Q: What is the target?

A: A WGR domain-containing protein from Pacificimonas flava. The site spans a helical stretch, neighbouring strands, and loops near both ends of the chain.

Q: The target sequence is MSANLPFKPLAFRACSENGRIARHYEIEASRDLFGGTIVETRWGRIGQRYRECRRFFPSEEEAAEYVRTILNRRAHAERRIGIPYRLF

The starting binder, a nanobody, is QVQLVESGGGLVQPGGSLRLSCAASRSISEFLLMGWYRQAPGKERESVASHLVGDFILYADSVKGRFTISRDNAKNTVYLQMNSLKPEDTAVYYCTTISLRRWVRSWGQGTQVTVSS

Structure prediction before any mutation:
């Protein structure tokens, strides 16, 4: 009946061969009882305590725009560092 | 709600190529992600390639350099070009989307890819 299925957090990493770059990025979204959306992000150097950010959005449109913005920033960062992110 | 129709699977020899297609019933602009997962017998379903917003593309390590994901926004279709196929690539390949509306993941019915001499 419902098409709303849970999914694992989306996670990706950028790692250089010499280990100087070892970045982790993770994004997860969930719904509350009132139709709002909670977007959680975790990031940092692999093997260290990750930074976290949790944002609440009362509308799906606002949450979607936020997610588009942060993912576009990650795509631009990949071009700057020259090391592609890979699924984790 | 979202219908995903895969095509392009089949039987191929090692070293061969296949191109998978997945047509979505909704505009690509509604998706955070369109991509491909695969599941081999006795194994868990695993991510293969994902096309996120913009030109942000992610690959599993096992397929990087051999597989290429692309999309045609006008046709609401995502493609997986699979080159240099190996027996280890044998699996049912599933198209998947994550919708920004309601944060819903959807799956296609799957298409079989078999790499065997």
């Amino acid at each position: 009946m419902s098409a709303n299925l849970p999914f694992k957090p989306l996670a990706f990493r950028a790692c250089s061969e010499n280990g100087r770059i070892a970045r982790h990025y993770e994004i997860e979204a969930s719904r509350d009882l009132f139709g709002g959306t909670i977007v959680e992000t975790r990031w940092g150097r692999i093997g260290q305590r990750y930074r976290e950010c949790r944002r609440f959005f009362p509308s799906e449109e606002e949450a979607a725009e936020y997610v588009r913005t942060i993912l576009n920033r990650r795509a631009h960062a990949e071009r700057r560092i020259g090391i592609p992110y890979r699924l984790f | 709600q979202v219908q995903l129709v895969e095509s392009g699977g089949g039987l191929v020899q090692p070293g061969g190529s296949l191109r998978l297609s997945c047509a979505a019933s909704r505009s690509i602009s509604e998706f955070l992600l369109m991509g491909w997962y695969r599941q081999a017998p006795g194994k868990e379903r695993e991510s293969v390639a994902s096309h996120l917003v913009g030109d942000f593309i992610l690959y599993a390590d096992s397929v990087k350099g051999r597989f290429t994901i692309s999309r045609d926004n006008a046709k609401n279709t995502v493609y997986l070009q699979m080159n240099s196929l190996k027996p280890e690539d044998t699996a049912v390949y599933y198209c998947t989307t994550i919708s920004l509306r309601r944060w819903v993941r959807s799956w296609g019915q799957g298409t079989q890819v078999t790499v065997s001499s």

How should the results be read?

A: Every structure and binding verdict here comes from computation, not experiment. Numbering is sequential along each chain, not by an antibody scheme. Substitutions are always in the binder, and each step is compared with the current lead, initially the starting design.

Q: True or false: F56W, L58D and W103S together are predicted to favor binding.

A: False; they strongly disfavor it, and no reliable pose emerges. In the lead, F56 and L58 of CDR2 share target F12 and Y85, while W103 of CDR3 covers target F7, A29 and V67. Putting charged or polar groups on these greasy surfaces is plausibly costly, but no single substitution can be blamed.

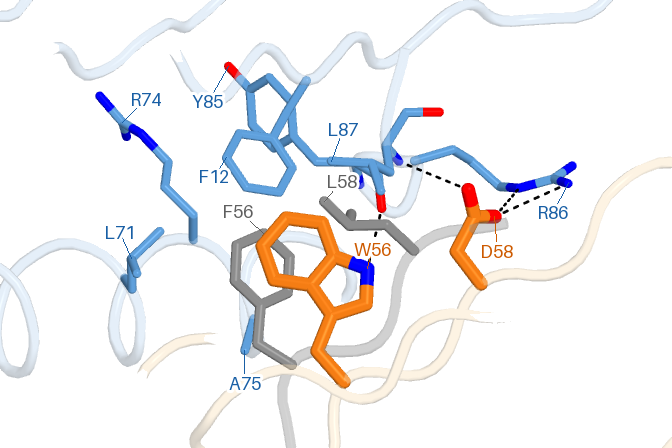
F56W and L58D near target F12, Y85 and L87, with old side chains gray, new ones orange and target residues blue. These views use one predicted model apiece and draw its polar contacts as dashes; a bond that most other predictions lack is treated as absent in the text.

Q: What is the expected affinity change for V104A with R105Q?

A: None to speak of, so the lead stays. In CDR3, alanine gives up valine's contact with target N4, and glutamine lies against target F7 as arginine does. Neither the N4 contact nor the charge seems essential.

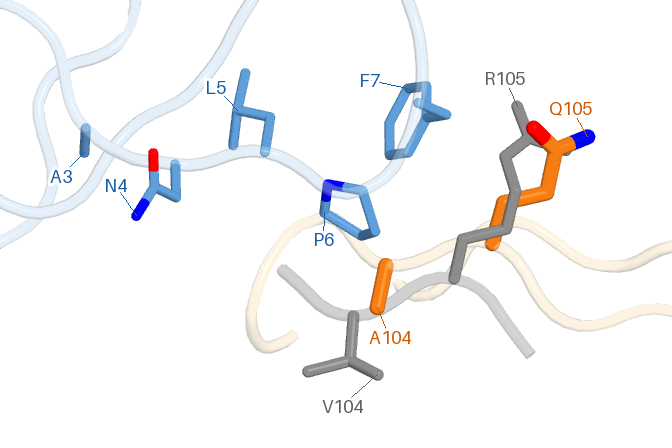
R105Q and V104A beside target N4, P6 and F7.

Q: Is it true that G54Q, I57V and R102N would leave predicted binding unaffected?

A: Yes, essentially, and they are not kept. CDR2 positions 54 and 57 only graze the target. In CDR3, N102 loses a backbone hydrogen bond to target R31 but also removes a positive charge beside it, effects that may cancel.

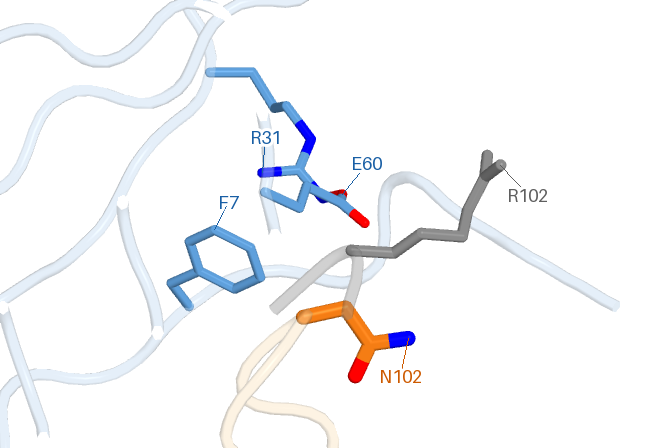
R102N with target F7, R31 and E60.

Q: Classify the predicted effect of L33Y with F56V on binding as increased, decreased or unchanged.

A: Decreased. CDR1 residue 33 trades target L10 for L87. V56 reaches only target L71, abandoning the F12, R74, A75 and Y85 that phenylalanine touches, so valine is probably too short.

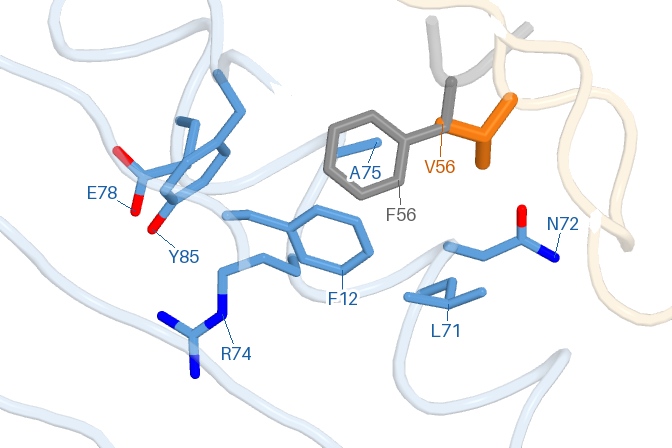
F56V among target F12, L71, R74, A75 and Y85.

Q: True or false: S29W with W103K would favor binding in the model.

A: False; predicted binding falls sharply, with no trustworthy pose. S29 in CDR1 only brushes target R68, and tryptophan adds considerable bulk there. Lysine at 103 probably brings an unwelcome charge to the nonpolar patch around target F7.

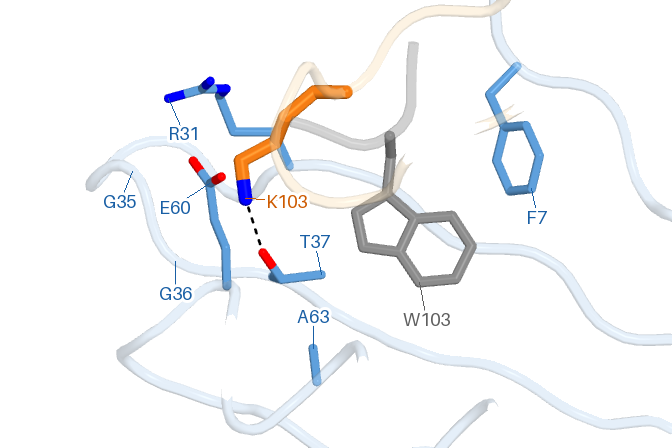
W103K near target F7, R31, E60 and A63.

Q: What affinity change is expected from Y59F with R101N?

A: Essentially none, and the lead is unchanged. Residue 59 in CDR2 skims target R86, and residue 101 in CDR3 skims target E60, both before and after. Such marginal contacts apparently leave little to lose.

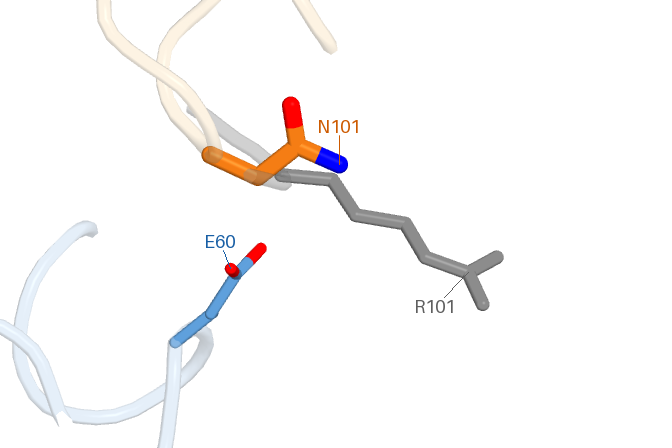
R101N beside target E60.

Q: Would L52G, L58I and R105V leave predicted binding unaffected?

A: No, it drops steeply, and the binder has no dependable placement. Glycine removes the CDR2 side chain resting on target L71, isoleucine shifts the branching of a residue set against target F12, Y85 and L87, and valine shortens the one meeting target F7. Any of these could contribute.

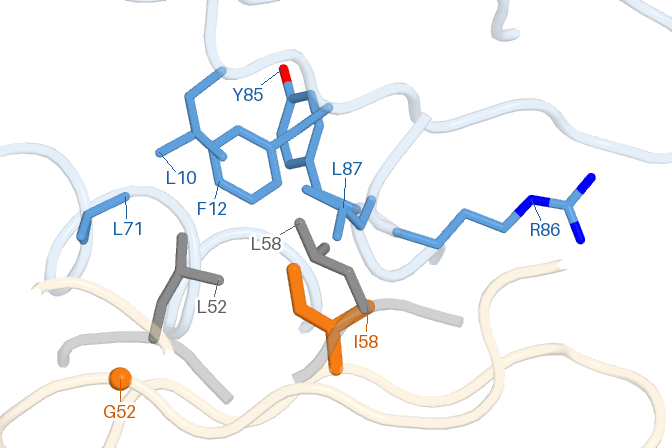
L58I and L52G with target F12, L71, Y85 and L87.

Q: Is computed binding increased, decreased or unchanged by F56L with L58W?

A: Decreased. W58 keeps leucine's partners and adds target R86, but L56 meets only target L71 and A75. As with valine, losing target F12, R74 and Y85 suggests that position 56 needs more reach.

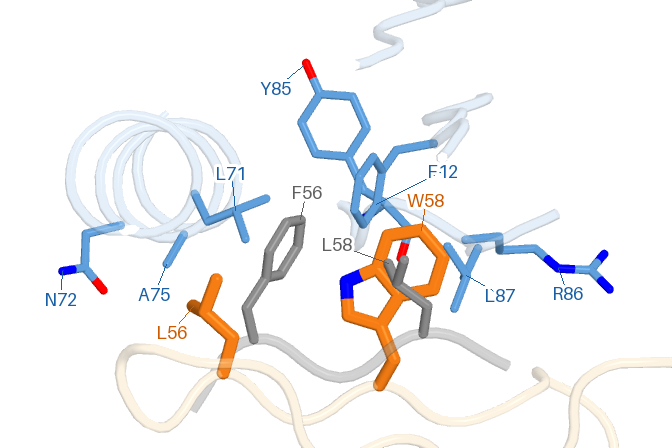
L58W and F56L among target F12, L71, A75, Y85 and R86.

Q: True or false: W103H with V104I is predicted to favor binding.

A: False; the pair heavily disfavors it, leaving no credible pose. Isoleucine is a modest change beside target N4, so suspicion falls on histidine, which is smaller and more polar than the tryptophan against target F7 and V67.

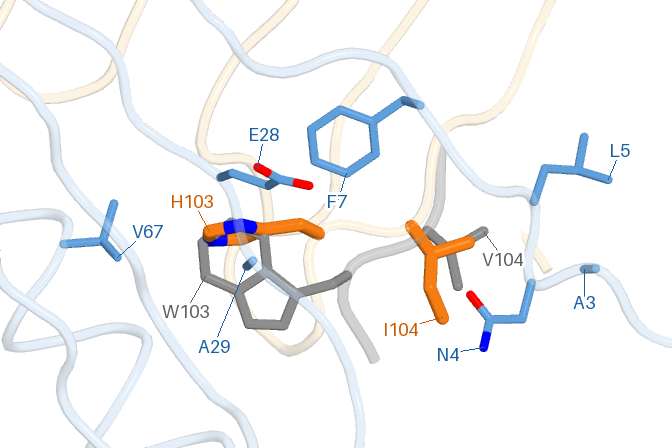
W103H and V104I laid onto the earlier design's pose, near target N4, F7, A29 and V67.

Q: What is the expected affinity change for V53M with Y59L?

A: Nothing appreciable, so neither is adopted. M53 in CDR2 keeps target R68 but lets go of L71, and L59 remains peripheral, near target R86. A new backbone hydrogen bond from binder R101 to target R31 may offset the loss.

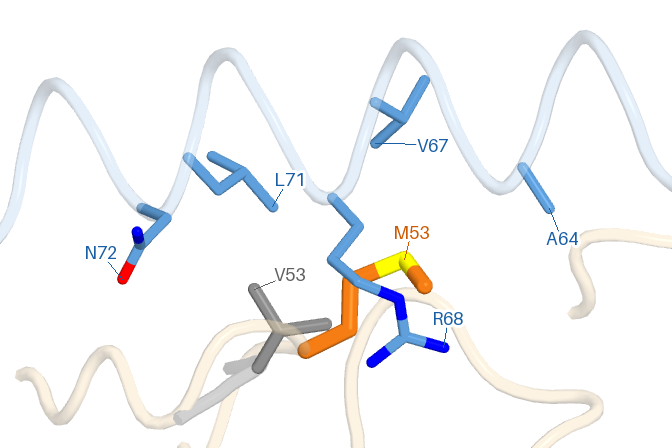
V53M beside target R68 and L71.

Q: Is it true that F56M, W103L and R105Q would leave predicted binding unaffected?

A: No, it rises greatly, and this becomes the current lead. Flexible M56 retains all of phenylalanine's partners. L103 keeps target F7 and V67 and exchanges A29 for A63 and A64 on the helix. Q105, still against target F7, now forms a backbone-to-backbone hydrogen bond with target P6 and bonds to the backbone of target K8, which binder framework residue Y37 also meets.

Compact leucine may let CDR3 settle differently, since R105Q shows no such bonds in its earlier pairing. The credit nevertheless belongs to the combination.

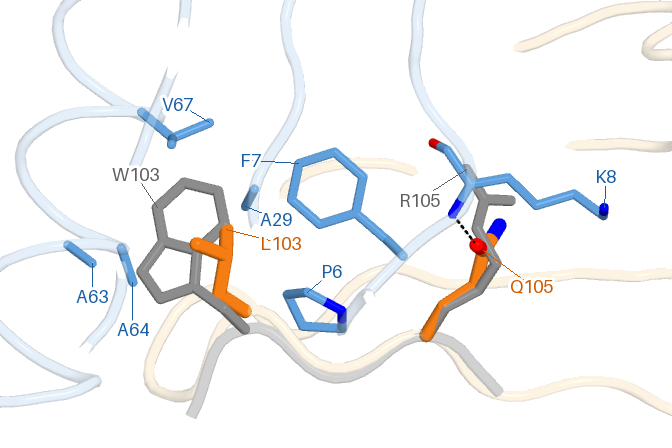
W103L and R105Q, with the old binder laid onto the new pose, near target P6, F7, K8, A63, A64 and V67.

Q: How would you classify the predicted effect of L52Y with R102L?

A: As a large decrease, without a convincing pose. Tyrosine may crowd the place where L52 meets target L71, while leucine removes the salt bridge that R102 makes with target E60 in the current lead.

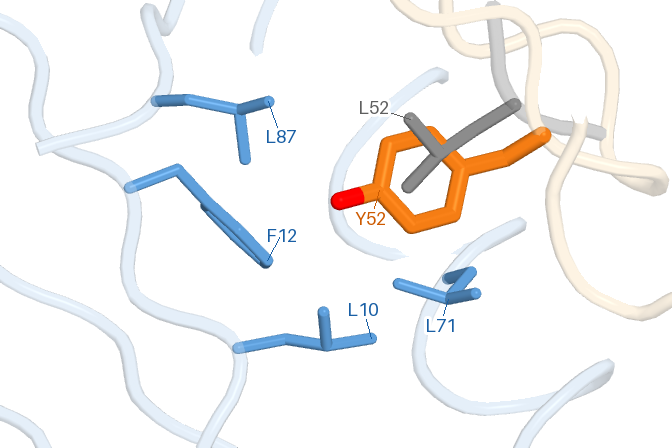
L52Y with target L10, F12, L71 and L87.

Q: True or false: I28L with R102S would favor binding in the model.

A: True, and both enter the current lead. CDR1 residue 28 has no lasting target contact either way. S102 gives up the salt bridge but sits against target E60 and makes a backbone hydrogen bond to target R31. A small neutral residue may suit this space between opposite charges, though an indirect effect of L28 remains possible.

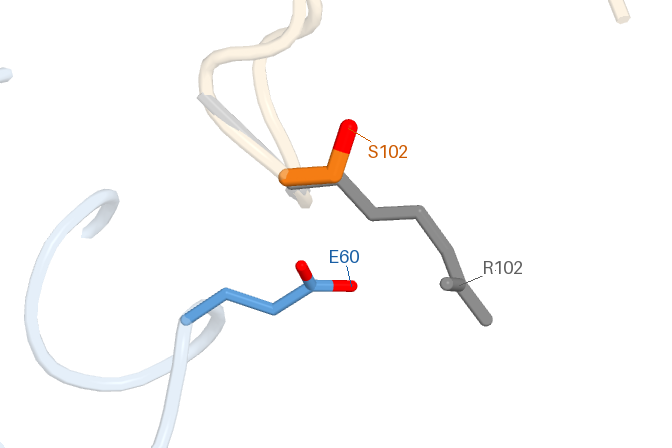
R102S beside target E60.

Q: What affinity change is expected for L32I with Y59V?

A: A decrease. CDR1 residue 32 shifts from target L71 to R68, while V59 preserves the lead's backbone hydrogen bond with target L87. Isoleucine's branching close to the backbone may fit the helix less well, although losing tyrosine could also matter.

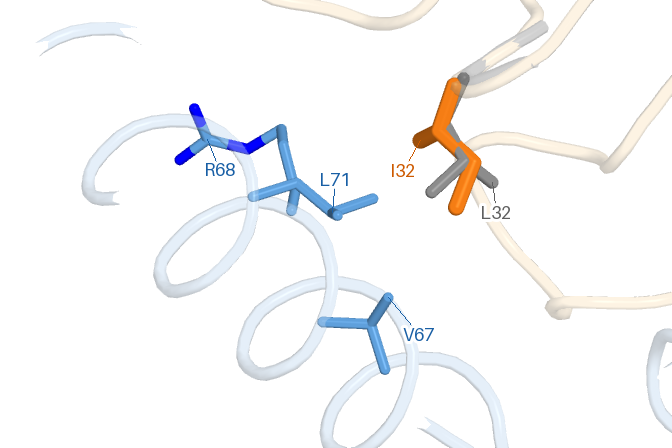
L32I with target V67, R68 and L71.

Q: Would M56W with V104A leave predicted binding unaffected?

A: No, it rises, and both are carried forward. W56 keeps target F12, R74, A75 and Y85, extends to L71 and E78, and hydrogen bonds to E78, presumably through its ring NH. Residue 104 stays at the fringe of target P6 and R31, making tryptophan the likelier contributor. Its poor showing in the first step may therefore reflect its companions.

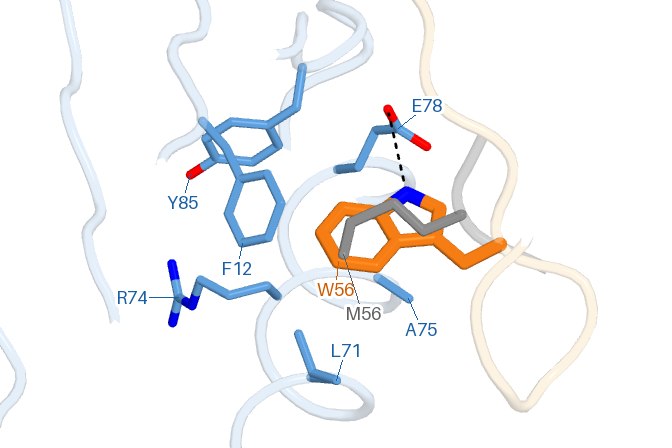
M56W among target F12, L71, R74, A75, E78 and Y85.

Q: Classify the computed effect of L32I with L58F on binding.

A: Greatly decreased. I32 only grazes the helix where leucine rests against target V67, R68 and L71. F58 adds target R86, but binder S47 and S50 lose target L87, and binder Y37 loses target K8. The larger ring may push that face of the nanobody away.

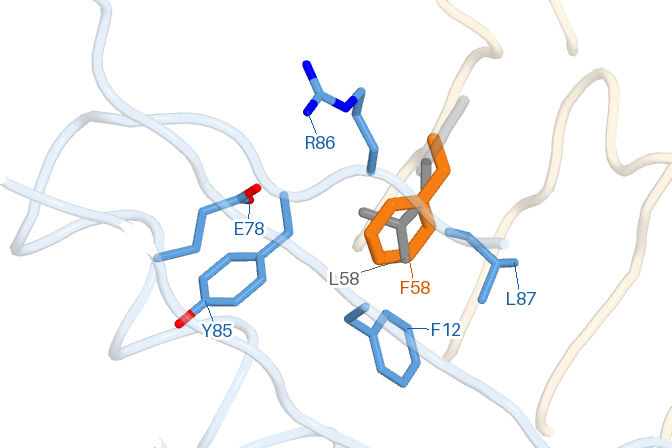
L58F with target F12, Y85, R86 and L87.

Q: True or false: I98L with A104V is predicted to favor binding.

A: False; the pair disfavors it. I98 in CDR3 spans target F7 and L10, whereas leucine retains only F7, suggesting that shape matters even at equal size. Restoring valine at 104 supplies no stable contact.

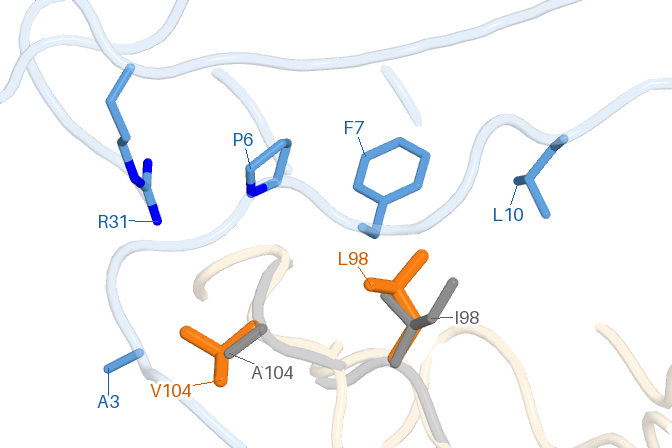
I98L and A104V near target P6, F7, L10 and R31.

Q: What is the expected affinity change for S50W with L103Y?

A: A large decrease. W50 in CDR2 adds target L10 to its contact with L87. Y103 holds target F7 and reaches A29 but loses A63, A64 and V67, and binder Q105 loses its backbone bond to target P6. The added bulk at either position may unseat CDR3.

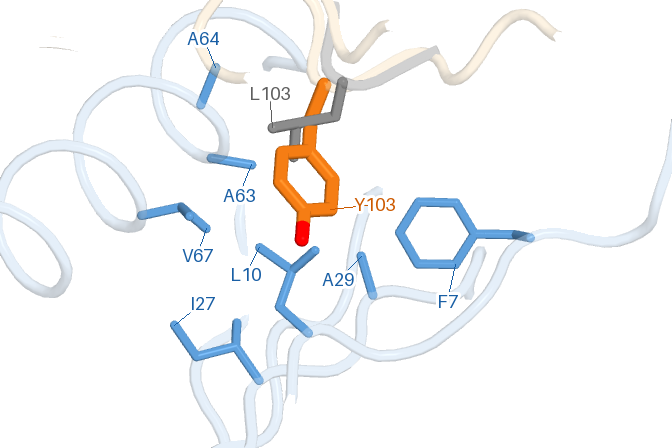
L103Y among target F7, A29, A63, A64 and V67.

Q: Which design comes out best overall?

A: The one carrying I28L, F56W, R102S, W103L, V104A and R105Q, predicted to bind far better than the start, with a confidently modelled interface.

Its sequence is QVQLVESGGGLVQPGGSLRLSCAASRSLSEFLLMGWYRQAPGKERESVASHLVGDWILYADSVKGRFTISRDNAKNTVYLQMNSLKPEDTAVYYCTTISLRSLAQSWGQGTQVTVSS

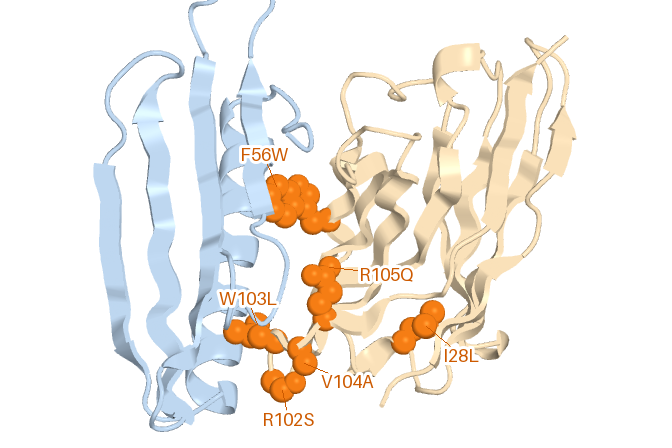
The final complex, with the target pale blue, the binder pale orange and side chains that differ from the start as orange spheres.

Q: What does this target want from a binder?

A: The predictions favor well-fitted nonpolar side chains supported by hydrogen bonds. Position 56 needs reach, preferably tryptophan, to span target F12, R74 and Y85 and bond with E78. Leucine suits 103, between target F7 and the helix. The favored design keeps leucines at 32 and 52 against target L71, leucine at 58 against target F12, Y85 and L87, and isoleucine at 98 against target F7 and L10. Small, polar serine suits 102, and glutamine at 105 can bond to the target's N-terminal backbone.

The predictions disfavor designs with valine or leucine at 56, polar or charged residues at 103, isoleucine at 32, replacements at 52 or 58, or tryptophan at 50. Because substitutions always come in groups, each of these preferences is an inference.